# Side-chain replacements in an antibody Fv against an ArsR-family regulator

The target is an ArsR-family DNA-binding transcriptional regulator from Thalassobaculum, or possibly one domain of it. All structures and outcomes here come from a structural model and remain unverified by experiment.

Target sequence: MIENEIFRALADPTRRALFEKLAAGRMNASALRQGMSISQPAISQHLSVLRQARLVREERQGRVVNYEIDPDGLALIAGWLERYRAYWPARVNALSDLLKDMEP

Starting design: VH: EVQLQQSGPGLVKPSQTLSLTCAISGDSINRFVINWNWIRQSPSRGLEWLGRTFYLLEWRNDYAVSVKSRITINPDTSKNQFSLQLNSVTPEDTAVYYCARSILYSSGGYYGHAFDVWGQGTMVTVSS VL: QAVVTQPASVSGSPGQSITISCTGTSSDVGRFDFESWYQQHPGKAPKLIIYEDSKRPSGISYRFSGSKSGNTASLTISGLQAEDEANYYCSSTGSYTSFGGGTKVTVL

Predicted starting complex, target first:
């Protein structure tokens, strides 16, 4: 079951922008804030919401705390979509099955 | 019914690579929210999660910080198996090694992984 | 990674109830994780007995119950039986998984 927290976290445009920046690579809060018109407390609050939704996680490298995408949140979304696969056209279902069988 | 069957040598010399395999029956290795884990157990460290491999559009890995420089976990979808390689072992790597399936779930704003199926365990001794 | 601690041992007489605590100290700010509990008899693999703090998998006795308050999870075994003598582990599954040190349950 997918949680309201995941949908609520992604409903905010600022949080989507932060998520997209982290999709390009891990970074600390200062780097995330660059190019954004938000305060340090505001970015900390947004990151907390994303962490609670398991969309973002912390990674420690020595004394530095970096943020990165948490695959758990995305895995829950993917699993939720797969549950409703019966409502998809047969060609989309066949492609989805093929993609699940592919290796990296 | 899902079962995990482990195989691999029980004795490894220091500085060599520990290699184990876990065969999966009754489930498919490439399902979302399912994770395939290696966990080891020793008297000095108890149960220690080593890492996971999982499928999310492509195969991905997460490794425990303590071993991430030496560990590789590989899926083999054609054989419905996954493996552990731990390089440069020392006697401190002596342990019983388990493979385990975990399921990611969420409820009421909380998240967790539950290790619901375990392999039988493989005692690996690292000794010169 | 999160650290969880358990008492080294707990004992009780047949028919009594015992409780094992699992207290987390986490470096993850804002983490909202479920705890799981595992039973392990000598020479056997661990077995999941509680997940999602308080849920029992199919086939697990109602004598096992779990609860959580703050950062402390508790496993209670009621109607203690000789077969309950085993090691019990809690786990915390934040960004990465951490197991407690284990609690040996002795049935007197």
């Amino acid at each position: 079951m997918i949680e309201n927290e995941i949908f609520r976290a992604l409903a905010d445009p600022t949080r989507r922008a932060l998520f997209e920046k982290l999709a390009a690579g891990r970074m600390n809060a200062s780097a995330l804030r660059q190019g954004m018109s938000i305060s340090q407390p505001a970015i900390s609050q947004h990151l907390s919401v994303l962490r609670q939704a398991r969309l973002v996680r912390e990674e420690r490298q020595g004394r530095v705390v970096n943020y990165e995408i948490d695959p758990d949140g995305l895995a829950l979304i993917a699993g939720w979509l797969e549950r409703y696969r019966a409502y998809w056209p047969a060609r989309v279902n066949a492609l989805s099955d093929l993609l699940k069988d592919m290796e990296p | 019914e899902v079962q995990l069957q482990q195989s691999g040598p029980g004795l490894v010399k220091p500085s060599q690579t520990l290699s184990l395999t876990c065969a999966i029956s009754g489930d498919s290795i490439n399902r979302f929210v399912i994770n395939w884990n290696w966990i080891r157990q020793s008297p000095s460290r108890g149960l220690e999660w080593l890492g996971r491999t999982f499928y999310l559009l492509e195969w991905r890995n997460d490794y425990a910080v303590s071993v991430k420089s030496r560990i590789t976990i590989n899926p083999d979808t054609s054989k419905n198996q996954f493996s552990l390689q731990l390089n440069s072992v020392t006697p401190e790597d002596t342990a019983v090694y388990y493979c385990a399936r975990s399921i990611l779930y969420s409820s009421g704003g909380y998240y967790g992984h539950a290790f619901d199926v375990w392999g039988q365990g493989t005692m690996v001794t690292v000794s010169s | 990674q999160a650290v969880v601690t358990q008492p080294a041992s707990v004992s009780g007489s047949p028919g009594q109830s015992i409780t094992i605590s699992c207290t987390g100290t986490s470096s993850d700010v804002g983490r909202f994780d479920f705890e799981s509990w595992y039973q392990q008899h000598p020479g056997k693999a661990p077995k999941l007995i509680i997940y999602e703090d308080s849920k029992r998998p199919s086939g697990i006795s109602y004598r096992f119950s779990g609860s959580k308050s703050g950062n402390t999870a508790s496993l209670t075994i009621s109607g203690l039986q000789a077969e309950d003598e085993a090691n019990y582990y809690c786990s915390s599954t934040g960004s990465y998984t951490s197991f407690g040190g284990g609690t040996k349950v002795t049935v007197l």

Heavy- and light-chain residues carry the prefixes H: and L:, and target residues carry none. Numbering is sequential along each chain.

The heavy chain initially lies against a target helix, with H:Phe54 on Pro71, H:Leu56 on Pro71, Leu74 and Ala75, and H:Val33 and H:Leu104 on Leu76. The CDR-H3 backbone hydrogen-bonds to Glu3. The light chain meets Gln52, Arg54 and Arg57, while the heavy-chain framework forms salt bridges to Arg57 and Glu59.

## Trial 1: H:Asn30Tyr + H:Gly112Arg + L:Gly30Ser

Computed for H:Asn30Tyr + H:Gly112Arg + L:Gly30Ser: much weaker binding. H:Asn30 had hydrogen-bonded to Asp101 and the Lys100 backbone, H:Gly112 grazed Arg54, and L:Gly30 had no stable contact. The variant cannot be placed reliably. Lost hydrogen bonds or a new positive charge near Arg54 could be responsible.

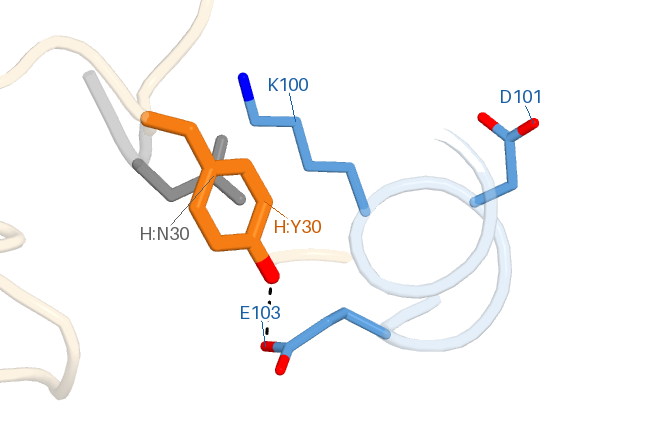
H:Asn30Tyr near Lys100, Asp101 and Glu103, with the old side chain gray, the new one orange and target residues blue. Dashes in these pictures mark polar contacts in a single prediction; the description keeps to bonds found in a majority of the models.

## Trial 2: H:Ser106Lys

Swapped into the best design so far, H:Ser106Lys is predicted to impair binding. The serine touched Glu3 and hydrogen-bonded to the Met1 backbone. Lysine instead reaches Ile2 and Leu76 and forms a salt bridge with Glu5, but H:Ser107, H:Gly108 and H:Gly109 lose their backbone hydrogen bonds to Glu3. The new charge pair apparently does not repay that loss.

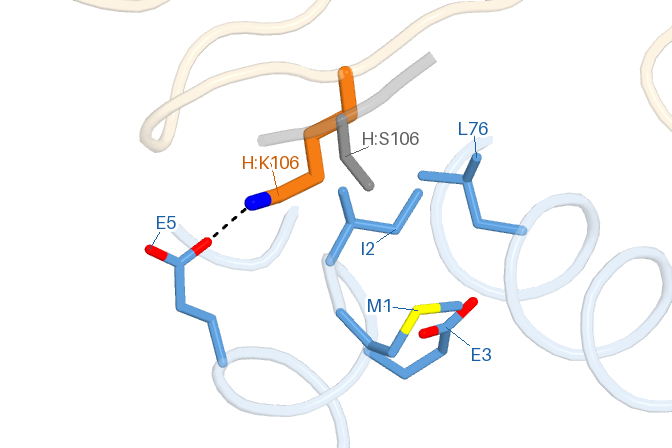
H:Ser106Lys with Met1, Ile2, Glu3, Glu5 and Leu76.

## Trial 3: H:Phe32Tyr + H:Leu56Phe

When it comes to H:Phe32Tyr + H:Leu56Phe, predicted binding gets much worse. H:Phe32 had rested on Ala78, Gly79, Glu82 and Lys100, and H:Leu56 on the adjoining stretch of helix. No dependable arrangement emerges. Both replacements add bulk against the helix, so crowding is plausible.

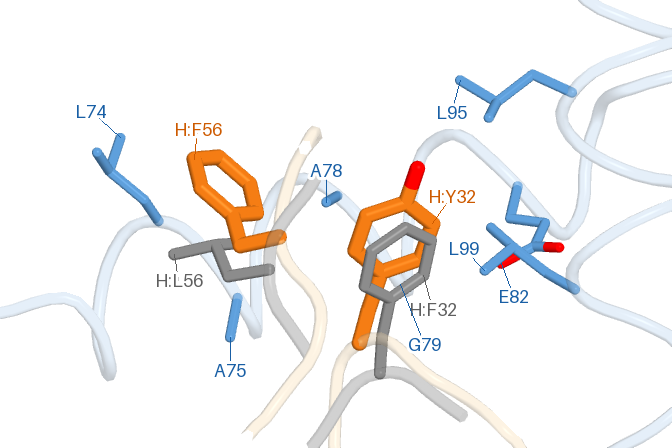
H:Phe32Tyr + H:Leu56Phe beside Leu74, Ala75, Ala78, Gly79 and Glu82.

## Trial 4: H:Arg52Tyr + L:Gly30Asn

Edited by H:Arg52Tyr + L:Gly30Asn, the binder is expected to bind far less strongly. H:Arg52 lay near the like-charged Arg57 but formed a salt bridge with Asp72, which tyrosine cannot do. L:Gly30 had no lasting contact. The variant's position is too uncertain to show which replacement matters.

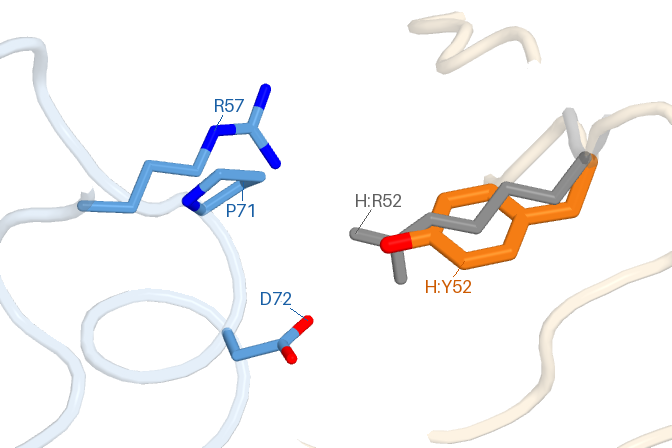
H:Arg52Tyr laid onto the earlier design's pose, with Arg57, Pro71 and Asp72.

## Trial 5: H:Val33Ala + L:Thr93Val

In the computational screen, H:Val33Ala + L:Thr93Val is predicted to weaken binding. Alanine gives up the valine's contact with Leu76 and only brushes Ala75. L:Val93 keeps the hydrogen bond to Arg54, which comes from its backbone. CDR-H3 also loses contacts with Met1 and Glu3. Reduced packing on the helix may contribute.

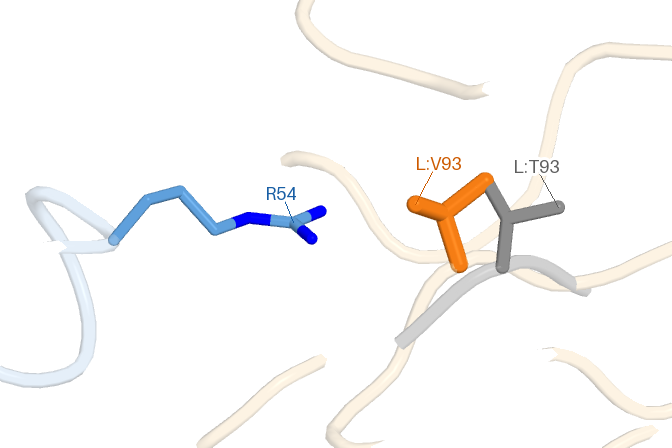
L:Thr93Val beside Arg54.

## Trial 6: H:Val33Tyr + L:Tyr96Trp

Computed for H:Val33Tyr + L:Tyr96Trp: tighter binding. H:Tyr33 keeps the Leu76 contact and extends to Gly79. L:Tyr96 only skimmed Arg57 and Glu68, whereas tryptophan lies against Arg57 and Glu59 and hydrogen-bonds to the Glu58 backbone. H:Val65 also meets Glu59, although H:Lys68 approaches the like-charged Arg26 and the Met1 hydrogen bond disappears. Both larger rings may fill unused space, and the pair is carried forward.

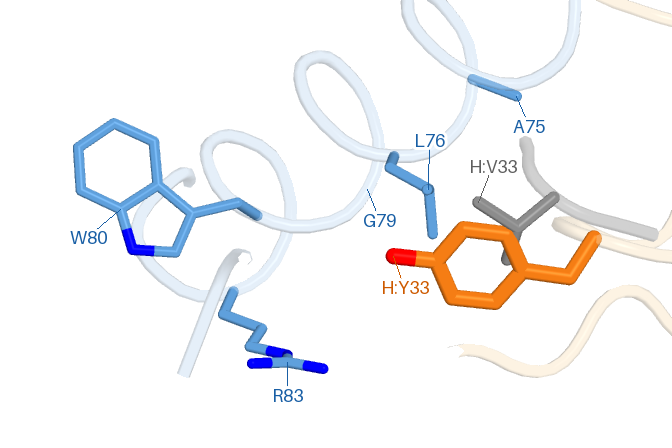
H:Val33Tyr with Ala75, Leu76, Gly79, Trp80 and Arg83.

## Trial 7: H:Leu56Phe

Introduced alone into the best design so far, H:Leu56Phe sharply impairs predicted binding. The ring retains Leu74 and Ala75 and reaches Ala78, but leaves Pro71. H:Tyr111 gains a backbone hydrogen bond to Arg54, evidently too little to compensate. Branched leucine seems to fit this surface better than a flat ring.

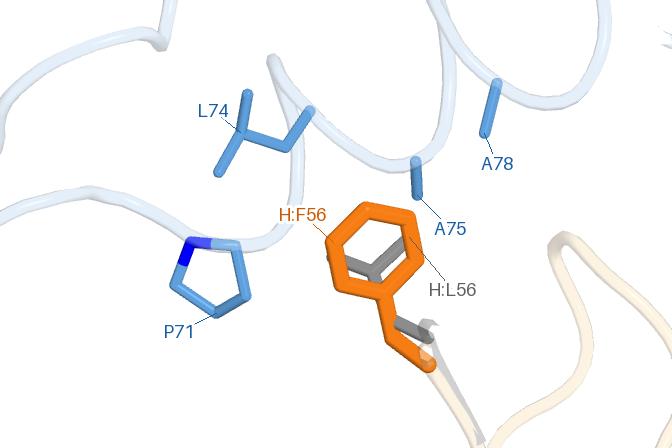
H:Leu56Phe with Pro71, Leu74, Ala75 and Ala78.

## Trial 8: H:Phe32Trp + H:Leu104Trp + L:Asp33Lys

With H:Phe32Trp + H:Leu104Trp + L:Asp33Lys, modelled binding gets far worse. H:Phe32 had covered Ala78, Gly79 and Glu82, H:Leu104 had touched Asp72 and Leu76, and L:Asp33 lay at the edge of Arg54. The variant finds no convincing placement. The tryptophans may be too large, or the lysine may repel Arg54.

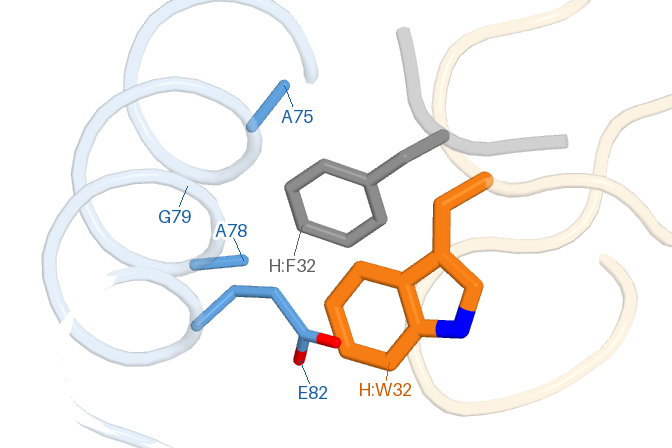
H:Phe32Trp with Ala75, Ala78, Gly79 and Glu82.

## Trial 9: H:Trp59Gln + H:Leu104Phe + L:Phe32Thr

After H:Trp59Gln + H:Leu104Phe + L:Phe32Thr, the binder is expected to bind more strongly. H:Phe104 meets Asp72 and Leu76 as leucine did, L:Thr32 still touches Gln52, and neither residue at H:59 engages the target steadily. H:Tyr33 loses Gly79. These contacts do not explain the gain, and all three replacements are kept.

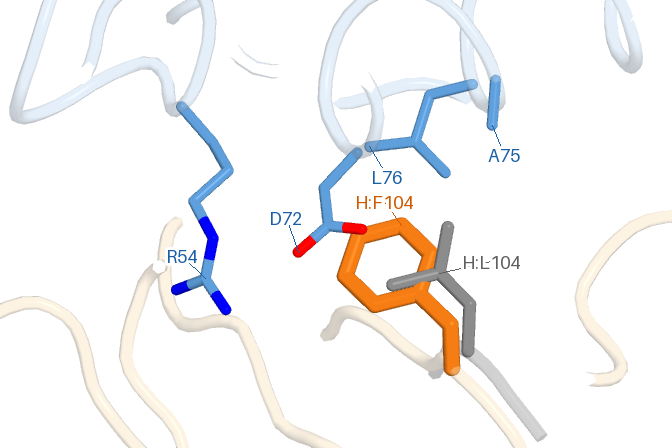
H:Leu104Phe with Arg54, Asp72, Ala75 and Leu76.

## Trial 10: H:Leu57His + H:Phe104Glu + L:Trp96Gln

The screen predicts that H:Leu57His + H:Phe104Glu + L:Trp96Gln greatly weakens binding. H:Leu57 had only slight contact with Ala78, but the two rings had covered Asp72 and Leu76 on the helix and Arg57 and Glu59 on the strand. The new complex is poorly defined. Removing both rings and placing a negative charge near Asp72 are plausible causes.

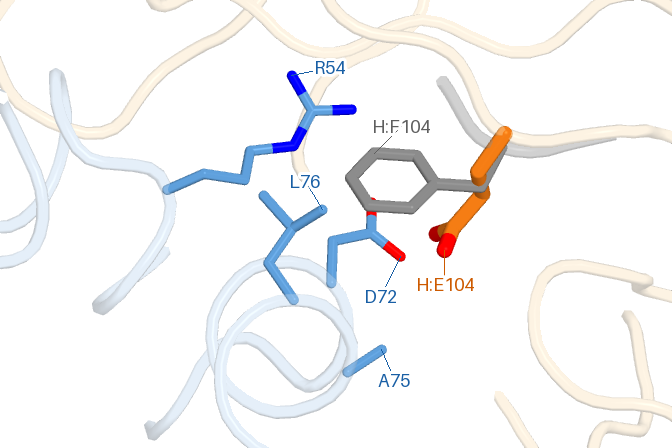
H:Phe104Glu laid onto the earlier design's pose, with Arg54, Asp72, Ala75 and Leu76.

## Trial 11: H:Ile103Ala

Computed for H:Ile103Ala: stronger binding. Neither side chain makes steady contact with the target, so the effect is probably indirect. H:Tyr33 moves from Leu76 to Pro71 and hydrogen-bonds to the Asp72 backbone, while H:Phe32 gains Gly79. The H:Arg52 salt bridge to Asp72 and an H:Ser106 hydrogen bond to Glu3 are lost. A smaller residue in CDR-H3 may let the loops settle differently, and the alanine is retained.

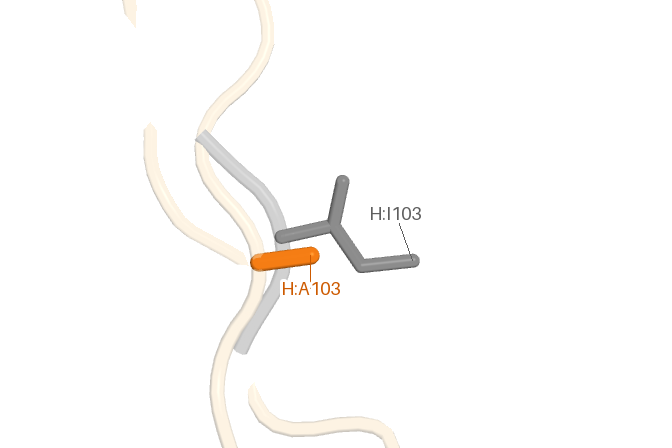
H:Ile103Ala, with no target residue close enough to be drawn.

## Trial 12: H:Tyr33Phe + H:Phe104Leu

Swapped into the best design so far, H:Tyr33Phe + H:Phe104Leu is predicted to impair binding severely. H:Tyr33 had hydrogen-bonded to both the backbone and side chain of Asp72. Phenylalanine, lacking the hydroxyl, loses those bonds and Pro71, lying instead on Ala75, Leu76 and Gly79. H:Leu104 keeps the same partners, and H:Arg52 regains its salt bridge. The missing hydroxyl is a likely cause, though it is not tested alone.

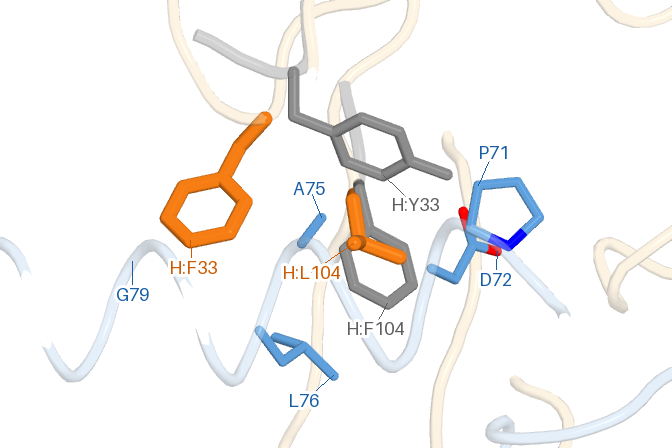
H:Tyr33Phe + H:Phe104Leu with Pro71, Asp72, Ala75, Leu76 and Gly79.

## Trial 13: H:Ser106Gly + L:Gly94Tyr

As for H:Ser106Gly + L:Gly94Tyr, predicted binding gets much worse. H:Gly106 loses the serine's contact with Leu76, and L:Tyr94 leans on Arg54 in place of the glycine's backbone hydrogen bond. The binder shifts, separating L:Thr93 from Arg54, L:Ser95 from Arg57 and H:Tyr111 from Ala53. CDR-L3 may sit too close to the target to accommodate a ring here.

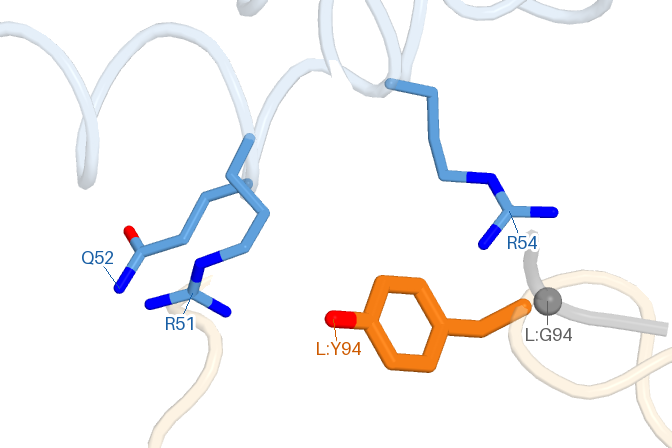
L:Gly94Tyr with Arg51, Gln52 and Arg54, the old binder laid onto the new pose.

## Trial 14: H:Leu56Phe + L:Asp28Glu

If edited by H:Leu56Phe + L:Asp28Glu, the binder is expected to bind much less strongly. H:Phe56 again holds Leu74 and Ala75 but misses Pro71, while H:Phe32 gains Ala75. L:Asp28 had formed a salt bridge with Arg51, which glutamate fails to keep despite its equal charge. Side-chain length therefore seems to matter for that bridge.

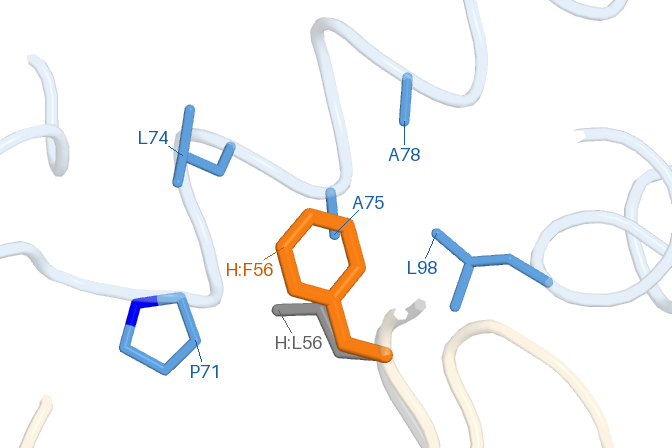
H:Leu56Phe with Pro71, Leu74, Ala75, Ala78 and Leu98.

## Trial 15: H:Leu56Trp + L:Asp28Thr

In the screen, H:Leu56Trp + L:Asp28Thr is predicted to weaken binding greatly. H:Trp56 trades Pro71 for Ala78, and neutral L:Thr28 loses Arg51. Although H:Arg52 recovers its salt bridge, H:Phe32 leaves Gly79, and H:Tyr33 loses Pro71 and its bond to the Asp72 backbone. The large ring may displace its neighbours.

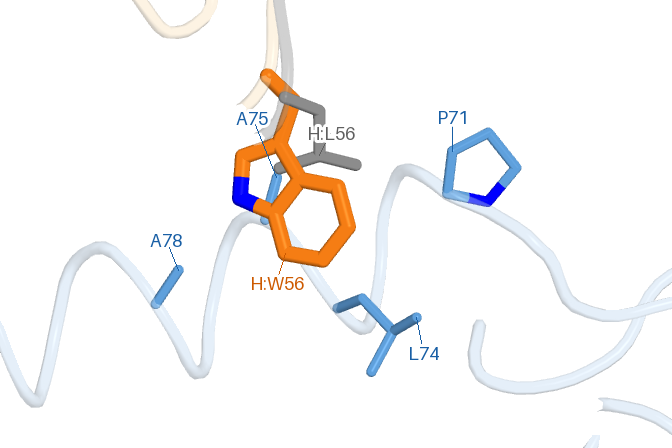
H:Leu56Trp with Pro71, Leu74, Ala75 and Ala78.

## What the target wants from a binder

The best design overall comes from trial 11 and carries H:Val33Tyr + H:Trp59Gln + H:Ile103Ala + H:Leu104Phe + L:Phe32Thr + L:Tyr96Trp. Its interface is modelled with confidence, and its predicted binding far exceeds that of the starting design.

Final design: VH: EVQLQQSGPGLVKPSQTLSLTCAISGDSINRFYINWNWIRQSPSRGLEWLGRTFYLLEQRNDYAVSVKSRITINPDTSKNQFSLQLNSVTPEDTAVYYCARSAFYSSGGYYGHAFDVWGQGTMVTVSS VL: QAVVTQPASVSGSPGQSITISCTGTSSDVGRTDFESWYQQHPGKAPKLIIYEDSKRPSGISYRFSGSKSGNTASLTISGLQAEDEANYYCSSTGSWTSFGGGTKVTVL

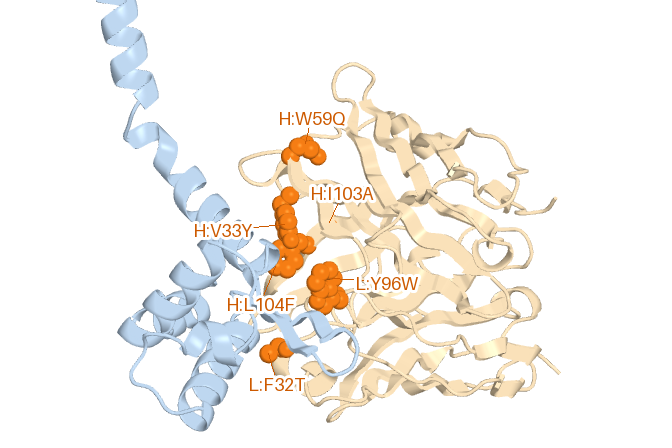
The final complex, with the target pale blue, the binder pale orange and side chains that differ from the start as orange spheres.

Along the helix from Pro71 to Gly79, the predictions favor closely fitted nonpolar groups with hydrogen bonds to Asp72. H:Leu56 spans Pro71, Leu74 and Ala75, phenylalanines at H:32, H:54 and H:104 cover the surrounding surface, and H:Tyr33 and H:His113 bond to Asp72. Behind the interface, alanine is favored over isoleucine at H:103.

On the charged side, they favor tryptophan at L:96 against Arg57 and Glu59, aspartates at L:28 and L:33 opposite Arg51 and Arg54, and glycine at L:94 with its backbone bonded to Arg54. The framework residues H:Asp62 and H:Lys68 keep their salt bridges to the strand.

The predictions argue most clearly against an aromatic ring at H:56, and also against lysine at H:106. Larger rings at H:32, tryptophan or glutamate at H:104 and tyrosine at L:94 are suspect too, although each is tried only alongside other replacements.